Designing a small helical binder for the bacterial arginine repressor

A protein surface that mixes hydrocarbon with charge poses a chemical problem. Covering its nonpolar side chains releases water, which is favorable, but any polar group buried along with them needs a new partner. The bacterial arginine repressor offers such a surface, with leucine, isoleucine and phenylalanine lying among glutamate, glutamine and arginine.

Target sequence: MPDKNQPARLEAIKKLLRETLISDQKTLVSLLKTQFGIETNQPVLSRDLRRLGVSKKEINQEMFYALPDLDIRIELIKQAIIEIKYNEALIVIKTHPGLAAFIGDYIDQETELDILGCLAGENIVFITCHSIKNIQKTYEMICQKLHFKKNAS

Starting binder: SEYQEELIKELEELEKLFPNHPIGKQLREAIRKLKSGEKLTKEEKKKLTKSLVKVFFEYPEKAYKVFKVIKLLIQ

The predicted pose of the binder on its target:
């Protein structure tokens, strides 16, 4: 039978491991109970940790549980971008102030993109393509590389 | 406000992780201003955000904590 409580338990584990340095399962069981009201045990938790791909990483000579690399750069990208649009000539990324340079640098490192170059301001990135006849395809690839979910129009 | 209280809390936690880094001065200045009841200006938030992005890449082991502060600043 599927574990009906597993989705909520997995989300709680992810949150705890992102926010707190935890080195053993007893502590994790206790925190799930005290902070989330979730009852569990070490055998269930051991399976959950394997399902999440959790490993141990060394920090300051101690070993702590860590999620498989949630690429925190991807999370920052997702928070930085307000919108991505294009016309016949340019692709334009609007960002929160102070984050445009980060986005521009990320795009400059992508060798698979068919772009001529980009220019980042404080809250905007302009992107030019090698060829404008494929600008929609380049826009789609940029959205994919930046993990930007397009709205249906 | 709950936003400013959360921002102060996260700034204080982050400042403890960087006792000897130049970002510490910027964090302490932001904390002092917020605790006095003032708000950070758009320019102050932008400047701090830019500095935090540099720290985000410089210290991967602390990146999640840096990210949390950036997320609050851009709200």
């Amino acid at each position: 039978m599927p574990d009906k409580n597993q989705p909520a338990r997995l989300e709680a584990i992810k949150k705890l491991l992102r926010e707190t340095l935890i080195s053993d399962q007893k502590t994790l069981v206790s925190l799930l109970k005290t902070q989330f009201g979730i009852e569990t045990n070490q055998p269930v938790l051991s399976r959950d940790l394997r399902r999440l791909g959790v490993s141990k990483k060394e920090i300051n000579q101690e070993m702590f549980y860590a999620l498989p690399d949630l690429d925190i750069r991807i999370e920052l990208i997702k928070q930085a971008i307000i919108e991505i649009k294009y016309n016949e000539a340019l692709i334009v990324i609007k960002t929160h102030p102070g984050l445009a340079a980060f986005i521009g640098d990320y795009i400059d490192q992508e060798t698979e993109l068919d772009i001529l170059g980009c220019l980042a301001g404080e809250n905007i990135v302009f992107i030019t393509c090698h060829s404008i006849k494929n600008i929609q395809k380049t826009y789609e690839m940029i959205c994919q590389k930046l993990h930007f979910k397009k709205n249906a129009s | 406000s709950e936003y400013q209280e959360e921002l102060i809390k996260e700034l204080e936690e982050l400042e403890k992780l960087f006792p000897n880094h130049p970002i510490g001065k910027q964090l302490r200045e932001a904390i002092r201003k917020l605790k006095s009841g003032e708000k950070l200006t758009k320019e102050e938030k932008k400047k701090l955000t830019k500095s935090l992005v540099k720290v985000f890449f410089e210290y991967p082991e602390k990146a999640y904590k840096v990210f949390k502060v950036i997320k609050l600043l851009i709200q």

The binder has 75 residues in four helices and initially meets the target through helices 3 and 4. Each round applies several mutations to the template, meaning the best design so far, and compares the result with it. All structures and outcomes here are model predictions, untested by experiment. Mutated positions always belong to the binder.

Round 1. Lysine goes in place of Glu6, tyrosine in place of Phe67, isoleucine in place of Lys68 and valine in place of Lys71. On helix 4, Phe67 lies against target Ile72, Glu75, Leu76 and Gln79, and Lys71 against Gln79; the other two have no lasting contact. The variant ranks better, and all four mutations enter the template. Tyr67 and Val71 keep their predecessors' partners, while Lys6 forms a salt bridge with target Glu58 and Ile68 rests against that same residue. The added contacts may explain the gain, though no mutation is tested alone.

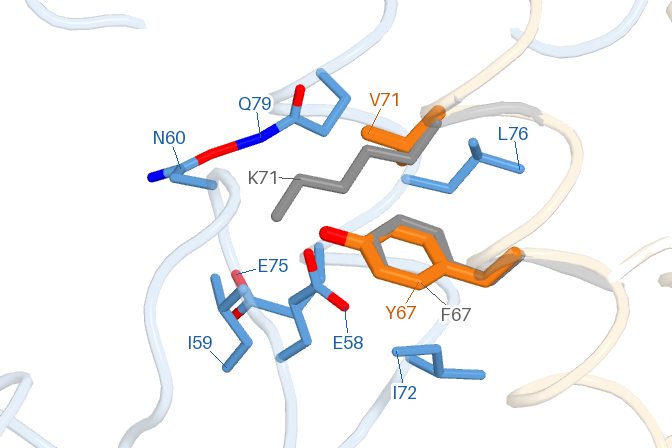
Tyrosine for Phe67 and valine for Lys71 near target Ile72, Glu75, Leu76 and Gln79, with the old binder overlaid on the new pose; old side chains are gray, new ones orange and target residues blue. Throughout, dashed lines are the polar contacts of just the one model drawn; only those that persist from model to model count as bonds in the text.

Round 2. We put valine in place of Glu15, alanine in place of Ser36, arginine in place of Lys50 and methionine in place of Phe56. The first two lie off the interface. On helix 3, Lys50 touches target Gly98 and pairs with Glu122, while Phe56 covers target Ile72, Arg73 and Leu76. Predicted affinity decreases. Arg50 makes no salt bridge here, and Met56 reaches only target Leu76, suggesting that a flexible chain covers this patch less well than a flat ring.

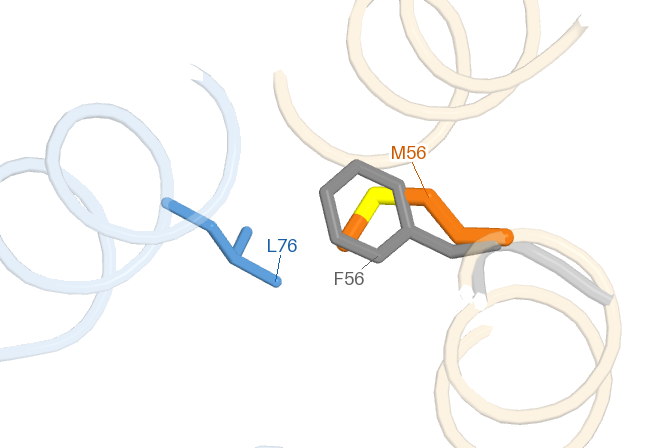
Methionine for Phe56 beside target Leu76, with the old binder overlaid on the new pose.

Round 3. Phenylalanine goes in place of Lys50, isoleucine in place of Ala63, leucine in place of Ile70 and asparagine in place of Gln75. Lys50 pairs with target Glu122, Ala63 grazes target Ile72, Ile70 touches target Leu76 and Leu99, and Gln75 hydrogen-bonds to target Gln61. The modelled interface deteriorates sharply. Ile63 sits closer against target Ile72, but the salt bridge, hydrogen bond and Leu99 contact disappear. Phe50 merely brushes the target, probably offering little in exchange for the lost charge.

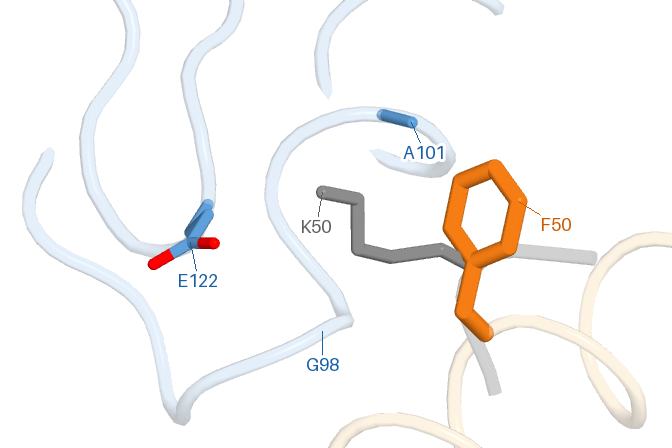
Phenylalanine for Lys50 near target Gly98, Ala101 and Glu122.

Round 4. This variant has leucine in place of Lys6, methionine in place of Phe57, aspartate in place of Tyr64 and leucine in place of Ile70. Lys6 pairs with target Glu58, Phe57 meets target Phe102, and Ile70 spans target Leu76 and Leu99. Tyr64 touches target Lys57 and Ile72 and hydrogen-bonds to the Glu58 backbone. Computed binding holds about level, and the template stays. Met57 keeps its target partner, but Leu6 loses contact, Asp64 only skims target Ile72, and Leu70 misses target Leu99. The lost interactions seem dispensable here.

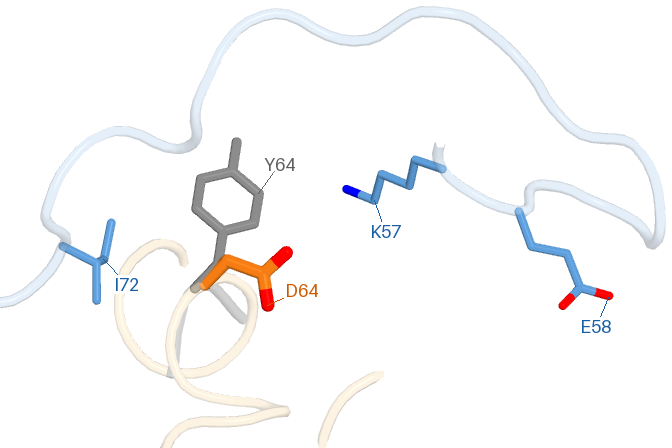
Aspartate for Tyr64 near target Lys57, Glu58 and Ile72.

Round 5. Next come tyrosine in place of Lys6 and lysine in place of both Tyr64 and Ile70. These are the residues by target Glu58, by target Lys57 and Ile72, and over target Leu76 and Leu99, respectively. The design ranks far worse, and the model cannot place it reliably. Since positions 6 and 64 have just tolerated other changes, burying the charge of Lys70 among leucines is a plausible cause, although Lys64 could also repel target Lys57.

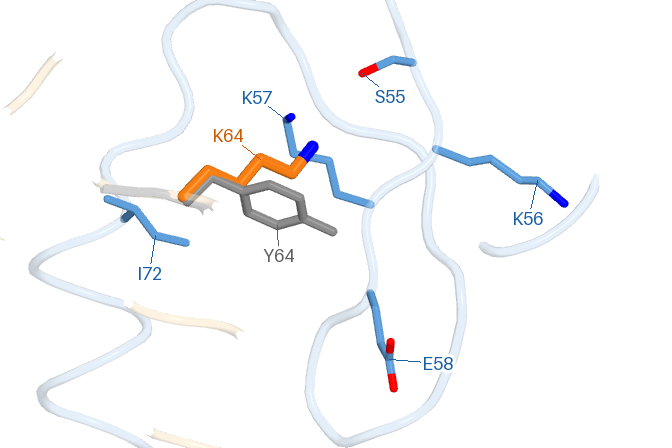
Lysine for Tyr64 near target Lys57, Glu58 and Ile72, with the variant overlaid on the template's pose.

Round 6. We try alanine in place of Lys46, methionine in place of Phe57 and histidine in place of Tyr64. Lys46 touches target Pro97 and pairs with Glu122, Phe57 meets target Phe102, and Tyr64 lies by target Lys57, Glu58 and Ile72. Predicted affinity increases, and all three mutations are carried forward. Met57 reaches target Arg73 as well as Phe102, but Ala46 retains only target Pro97 and His64 just grazes target Ile72. The contacts do not explain the gain, though they suggest that the salt bridge from position 46 is unnecessary.

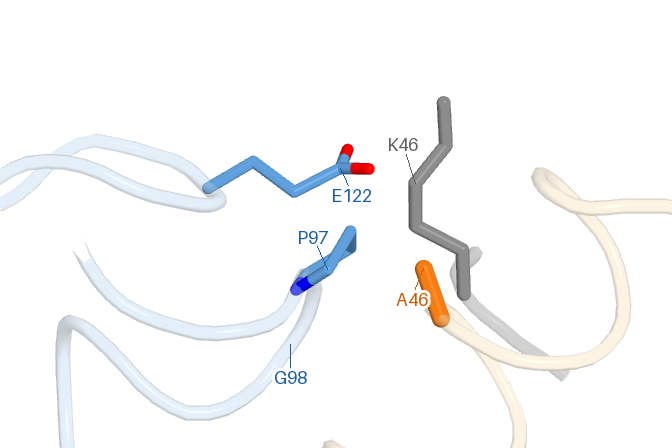
Alanine for Lys46 near target Pro97, Gly98 and Glu122.

Round 7. Serine goes in place of Lys50, and methionine in place of both His64 and Tyr67. Lys50 now touches only target Gly98, His64 skims target Ile72, and Tyr67 spans target Ile72, Glu75, Leu76 and Gln79. Computed binding goes down. Ser50 keeps its contact and Met64 settles against target Ile72, but Met67 misses target Gln79. Methionine may lack the breadth and polar tip that suit tyrosine to this mixed surface.

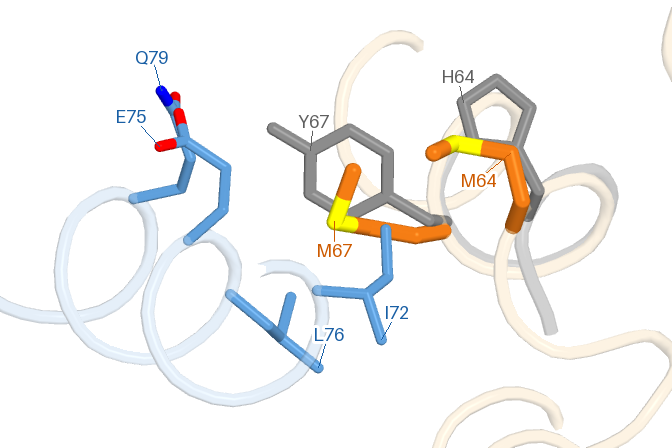
Methionine for Tyr67 and His64 near target Ile72, Glu75, Leu76 and Gln79.

Round 8. The mutations are asparagine in place of Val53, glutamine in place of Met57 and alanine in place of Pro60. Val53 and Met57 both meet target Phe102, Met57 also touches Arg73, and Pro60 sits in a loop without a partner. This set is predicted to diminish binding. Asn53 contacts target Leu99 and Phe102, Gln57 keeps only Phe102, and Ala60 brushes target Asp69. The amides probably give up water without gaining hydrogen bonds from this nonpolar patch.

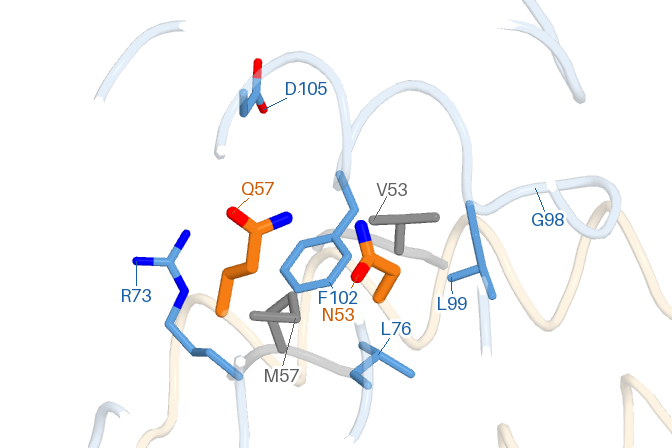
Asparagine for Val53 and glutamine for Met57 near target Arg73, Leu99 and Phe102.

Round 9. We put isoleucine in place of Thr49, tyrosine in place of Phe56, leucine in place of Ile70 and tryptophan in place of Ile74. Thr49 touches target Gly98 and Leu99, and Phe56 covers target Ile72, Arg73, Leu76 and Phe102. Ile70 meets target Leu76 and Leu99, while Ile74 nestles among target Gln79, His96 and Leu99. Predicted affinity decreases steeply, and no dependable complex emerges. Three side chains grow at once, so crowding is a reasonable guess.

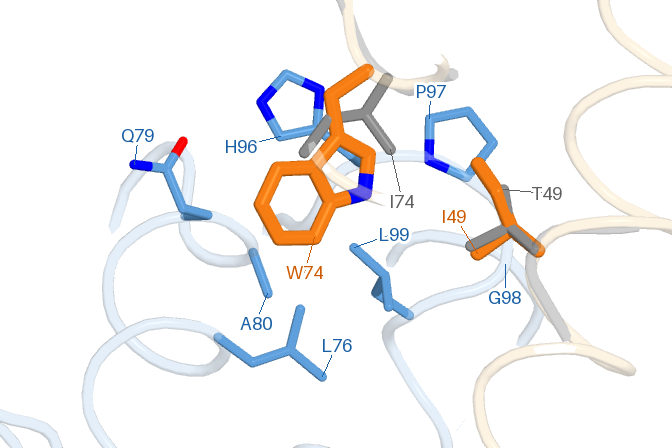
Tryptophan for Ile74 and isoleucine for Thr49 near target Gln79, His96, Gly98 and Leu99, with the variant overlaid on the template's pose.

Round 10. Tyrosine goes in place of Phe56, phenylalanine in place of Tyr67, valine in place of Ile70 and leucine in place of Val71. All four line the target helix running from Ile72 to Gln79, with Phe56 also reaching Phe102 and Ile70 reaching Leu99. The variant ranks much worse. The binder moves: Tyr56 leaves that helix and hydrogen-bonds to target Asp105, Phe67 takes over its former partners, and Leu71 takes those of Tyr67. Val70 keeps its contacts. The hydroxyl at 56 may fit the original site poorly and encourage this slippage.

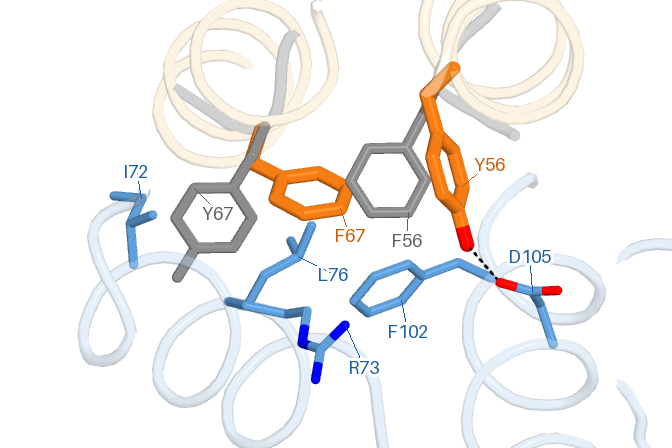
Phenylalanine for Tyr67 and tyrosine for Phe56 near target Ile72, Leu76, Phe102 and Asp105, with the old binder overlaid on the new pose.

Round 11. Here we have threonine in place of Ala46, serine in place of Phe56, tryptophan in place of His64 and methionine in place of Tyr67. Ala46 touches target Pro97, His64 grazes target Ile72, and both Phe56 and Tyr67 cover target Ile72 and Leu76. Computed binding goes down a long way. Thr46 keeps its partner, Trp64 finds target Lys57, and Ser56 loses contact altogether. The binder slides so that Met67 occupies the former site of Phe56, probably because serine leaves that surface exposed.

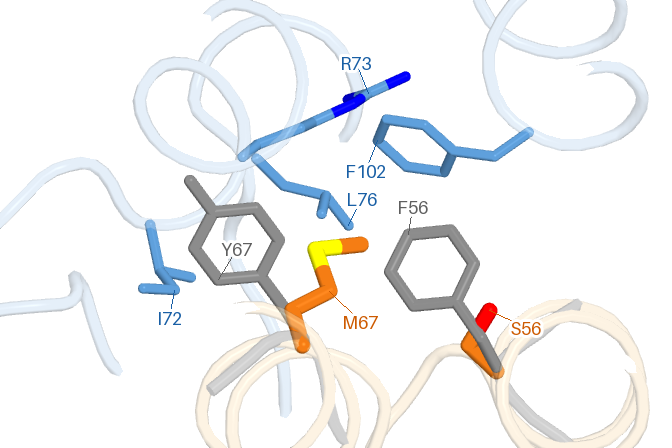
Methionine for Tyr67 and serine for Phe56 near target Ile72, Arg73, Leu76 and Phe102, with the old binder overlaid on the new pose.

Round 12. Arginine goes in place of Ala46, aspartate in place of Lys50, methionine in place of Phe56 and leucine in place of Ile70. The first two touch target Pro97 and Gly98, respectively, and the others flank target Leu76. The combination is predicted to diminish binding greatly. Arg46 pairs with target Glu122, but Met56 and Leu70 keep only target Leu76, and Asp50 hardly makes contact. Binder Glu43 also approaches target Glu122. Thinner packing and repulsion between acids apparently outweigh the salt bridge.

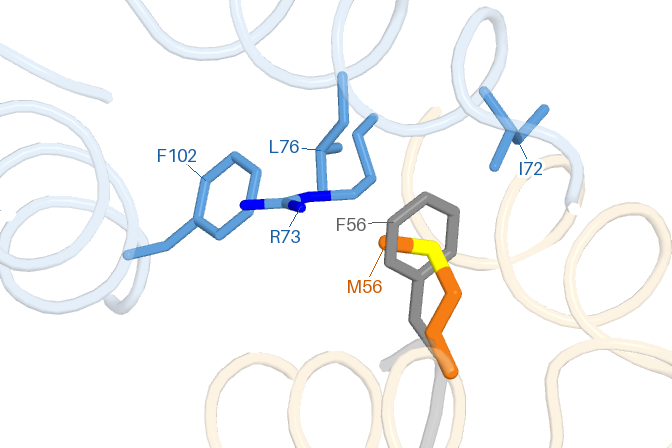
Methionine for Phe56 near target Ile72, Arg73, Leu76 and Phe102.

Round 13. We put arginine in place of Lys50, glutamate in place of Pro60, leucine in place of Ala63 and tryptophan in place of Tyr67. Lys50 touches target Gly98, Pro60 is free, Ala63 skims target Ile72, and Tyr67 spans target Ile72 to Gln79. The modelled interface deteriorates badly. Arg50 and Glu60 form salt bridges with target Glu122 and Lys57, and Leu63 reaches target Leu21. However, the binder is displaced, Trp67 misses target Gln79, and binder Ile70 leaves target Leu99. The added bulk may disturb the seating of helix 4.

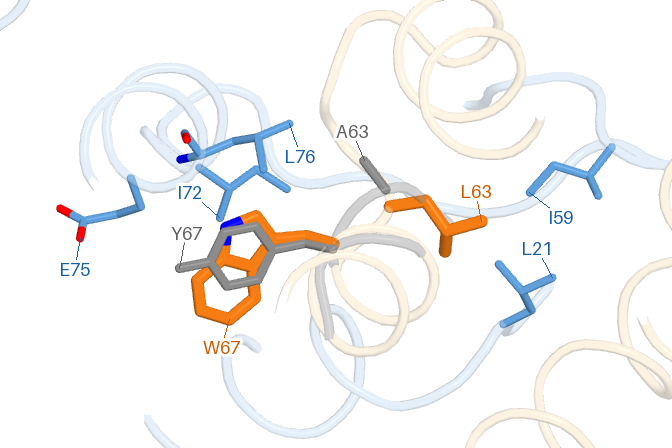
Tryptophan for Tyr67 and leucine for Ala63 near target Leu21, Ile72, Glu75 and Leu76, with the old binder overlaid on the new pose.

Round 14. Phenylalanine goes in place of Glu13, alanine in place of Ser36, arginine in place of Lys50 and proline in place of Lys65. Only Lys50 has a lasting contact, with target Gly98. The modelled interface improves, and all four mutations join the template. Phe13, on helix 1, covers target Leu21, Ile59 and Phe64, and Pro65, early in helix 4, meets target Leu21 and Ile59. Arg50 pairs with target Glu122, binder Leu17 reaches target Ile59, and binder Lys6 hydrogen-bonds to target Thr20 and the Glu19 backbone. Ala36 remains off the interface. Since Ala36 and Arg50 also occur in poorer variants, burial of this second nonpolar patch is the likeliest explanation.

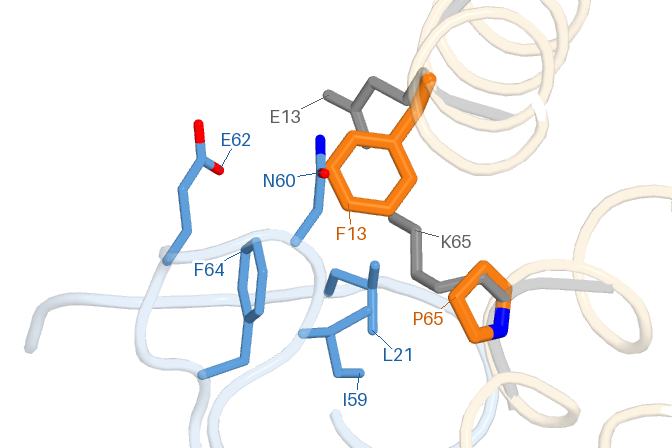
Phenylalanine for Glu13 and proline for Lys65 near target Leu21, Ile59 and Phe64, with the old binder overlaid on the new pose.

Round 15. We try asparagine in place of Lys6, leucine in place of Met57, arginine in place of Tyr67 and alanine in place of Ile74. Lys6 bonds to target Glu19 and Thr20, Met57 meets target Phe102, Tyr67 spans target Ile72 to Gln79, and Ile74 touches target Gln79, His96 and Leu99. Predicted affinity decreases markedly. Leu57 keeps its partner, and Arg67 hydrogen-bonds to target Gln79 and the Arg18 backbone. Yet Asn6 loses contact, Ala74 retains only target His96, and binder His64 loses its bond to the target Arg18 backbone. The new polar contacts seem unable to repay these losses.

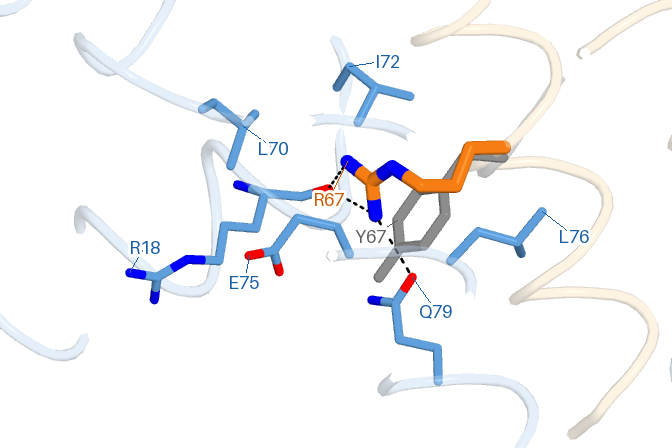
Arginine for Tyr67 near target Arg18, Ile72, Glu75, Leu76 and Gln79.

Round 16. Glutamate goes in place of Phe13, lysine in place of Ala46 and phenylalanine in place of Tyr67, each restoring a starting residue. Phe13 covers target Leu21, Ile59 and Phe64, Ala46 touches target Pro97, and Tyr67 spans target Ile72 to Gln79. This design ranks worse. Phe67 keeps the same partners and Lys46 adds target Glu122, but Glu13 touches nothing steadily. As the binder repositions, its Lys6 and Leu17 also lose their contacts, suggesting that Phe13 anchors helix 1.

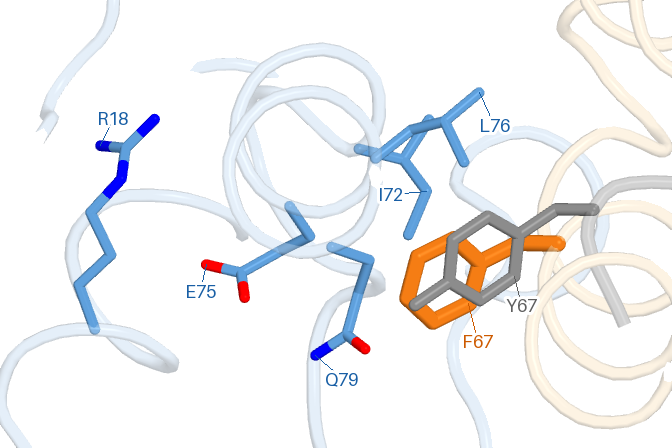
Phenylalanine for Tyr67 near target Ile72, Glu75, Leu76 and Gln79.

Round 17. The variant carries histidine in place of Tyr67, leucine in place of Ile68 and serine in place of Val71. Tyr67 and Val71 both meet target Gln79, and Ile68 now lies along target Glu19, Thr20 and Leu21. Computed binding goes down sharply. His67 and Ser71 hydrogen-bond to target Gln79, but His67 loses target Glu75 and Leu68 loses target Thr20. Binder Phe13 and Pro65 also shed part of their packing. Here too, hydrogen bonds appear to be a poor substitute for close fit.

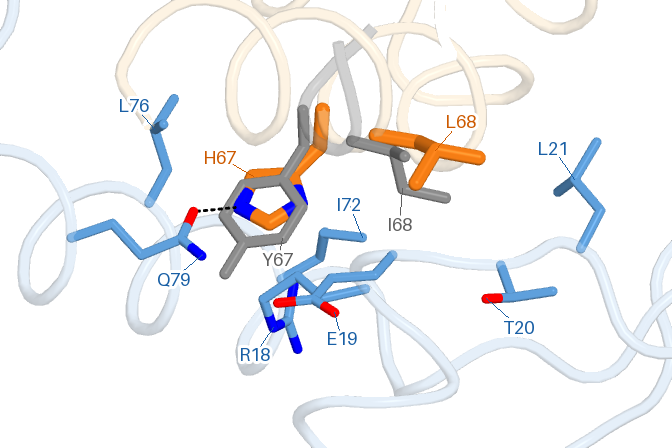
Histidine for Tyr67 and leucine for Ile68 near target Glu19, Leu21, Ile72 and Gln79.

Round 18. Phenylalanine goes in place of both Val53 and His64, aspartate in place of Glu61 and tyrosine in place of Pro65. Val53 meets target Phe102, Glu61 grazes target Lys57, and Pro65 touches target Leu21 and Ile59. His64 now hydrogen-bonds to the backbone of target Leu17 and Arg18. The set is predicted to diminish binding severely. Phe53 and Tyr65 keep their partners, Asp61 has none, and the new ring at 64 contacts target Leu21, Leu70 and Ile72. That ring cannot replace the histidine's hydrogen bonds, and three larger side chains may crowd the interface.

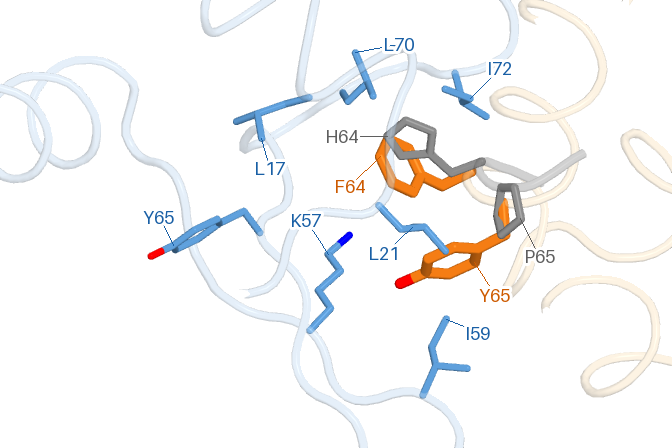
Phenylalanine for His64 and tyrosine for Pro65 near target Leu17, Leu21, Ile59, Leu70 and Ile72.

Round 19. We put leucine in place of Phe56, aspartate in place of Glu61, isoleucine in place of Tyr67 and alanine in place of Ile74. Glu61 skims target Lys57, while the others cover the target surface around Ile72, Leu76, Gln79, Leu99 and Phe102. The result ranks far worse, with no trustworthy placement of the binder. Shrinking three central side chains probably removes too much complementary surface.

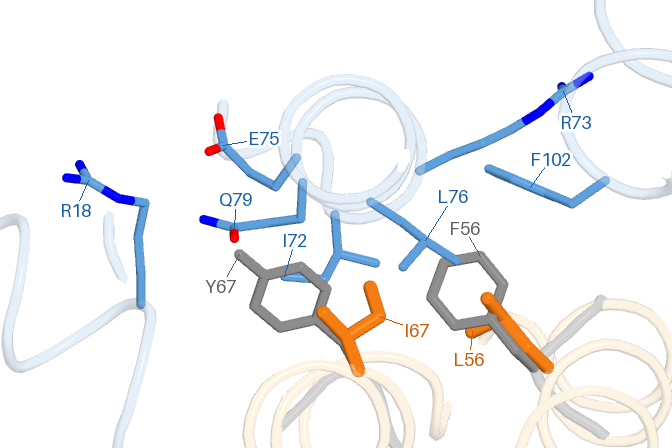
Isoleucine for Tyr67 and leucine for Phe56 near target Ile72, Leu76, Gln79 and Phe102, with the variant overlaid on the template's pose.

The best design overall is the template from round 14, which also carries the mutations of rounds 1 and 6. It ranks far better than the starting binder, and its interface is predicted with confidence.

Final binder: SEYQEKLIKELEFLEKLFPNHPIGKQLREAIRKLKAGEKLTKEEKAKLTRSLVKVFMEYPEKAHPVYIVIVLLIQ

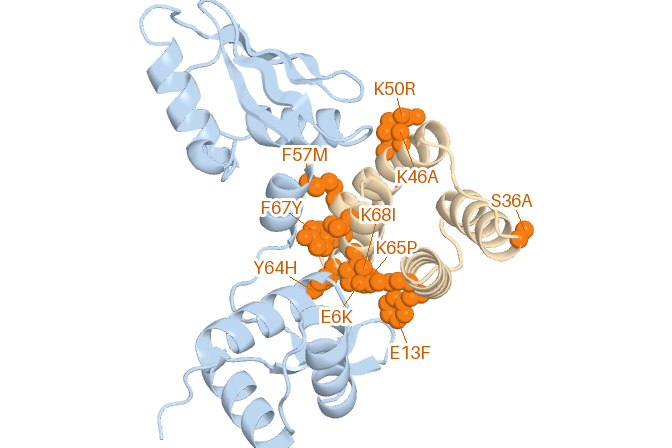
The final complex, with the target pale blue, the binder pale orange and side chains that differ from the start shown as orange spheres.

What does this target want? Bearing in mind that mutations always come in groups, the predictions favor close cover of two nonpolar patches. At the first, around target Ile72, Leu76, Leu99 and Phe102, they favor phenylalanine at binder position 56, tyrosine at 67 and moderately sized nonpolar residues at 53, 57, 70, 71 and 74. At the second, around target Leu21, Ile59 and Phe64, they favor binder Phe13 and Pro65, supported by Leu17 and Ile68.

Around the edges, the preferred design uses Lys6 and His64 to hydrogen-bond to the target stretch from Leu17 to Thr20, Arg50 to pair with target Glu122, and a small residue at binder position 46. The predictions disfavor replacing binder Phe56 or Tyr67, putting polar groups at 53, 57 or 70, and greatly shrinking or enlarging Ile74. They also disfavor adding salt bridges or hydrogen bonds at the cost of nonpolar packing.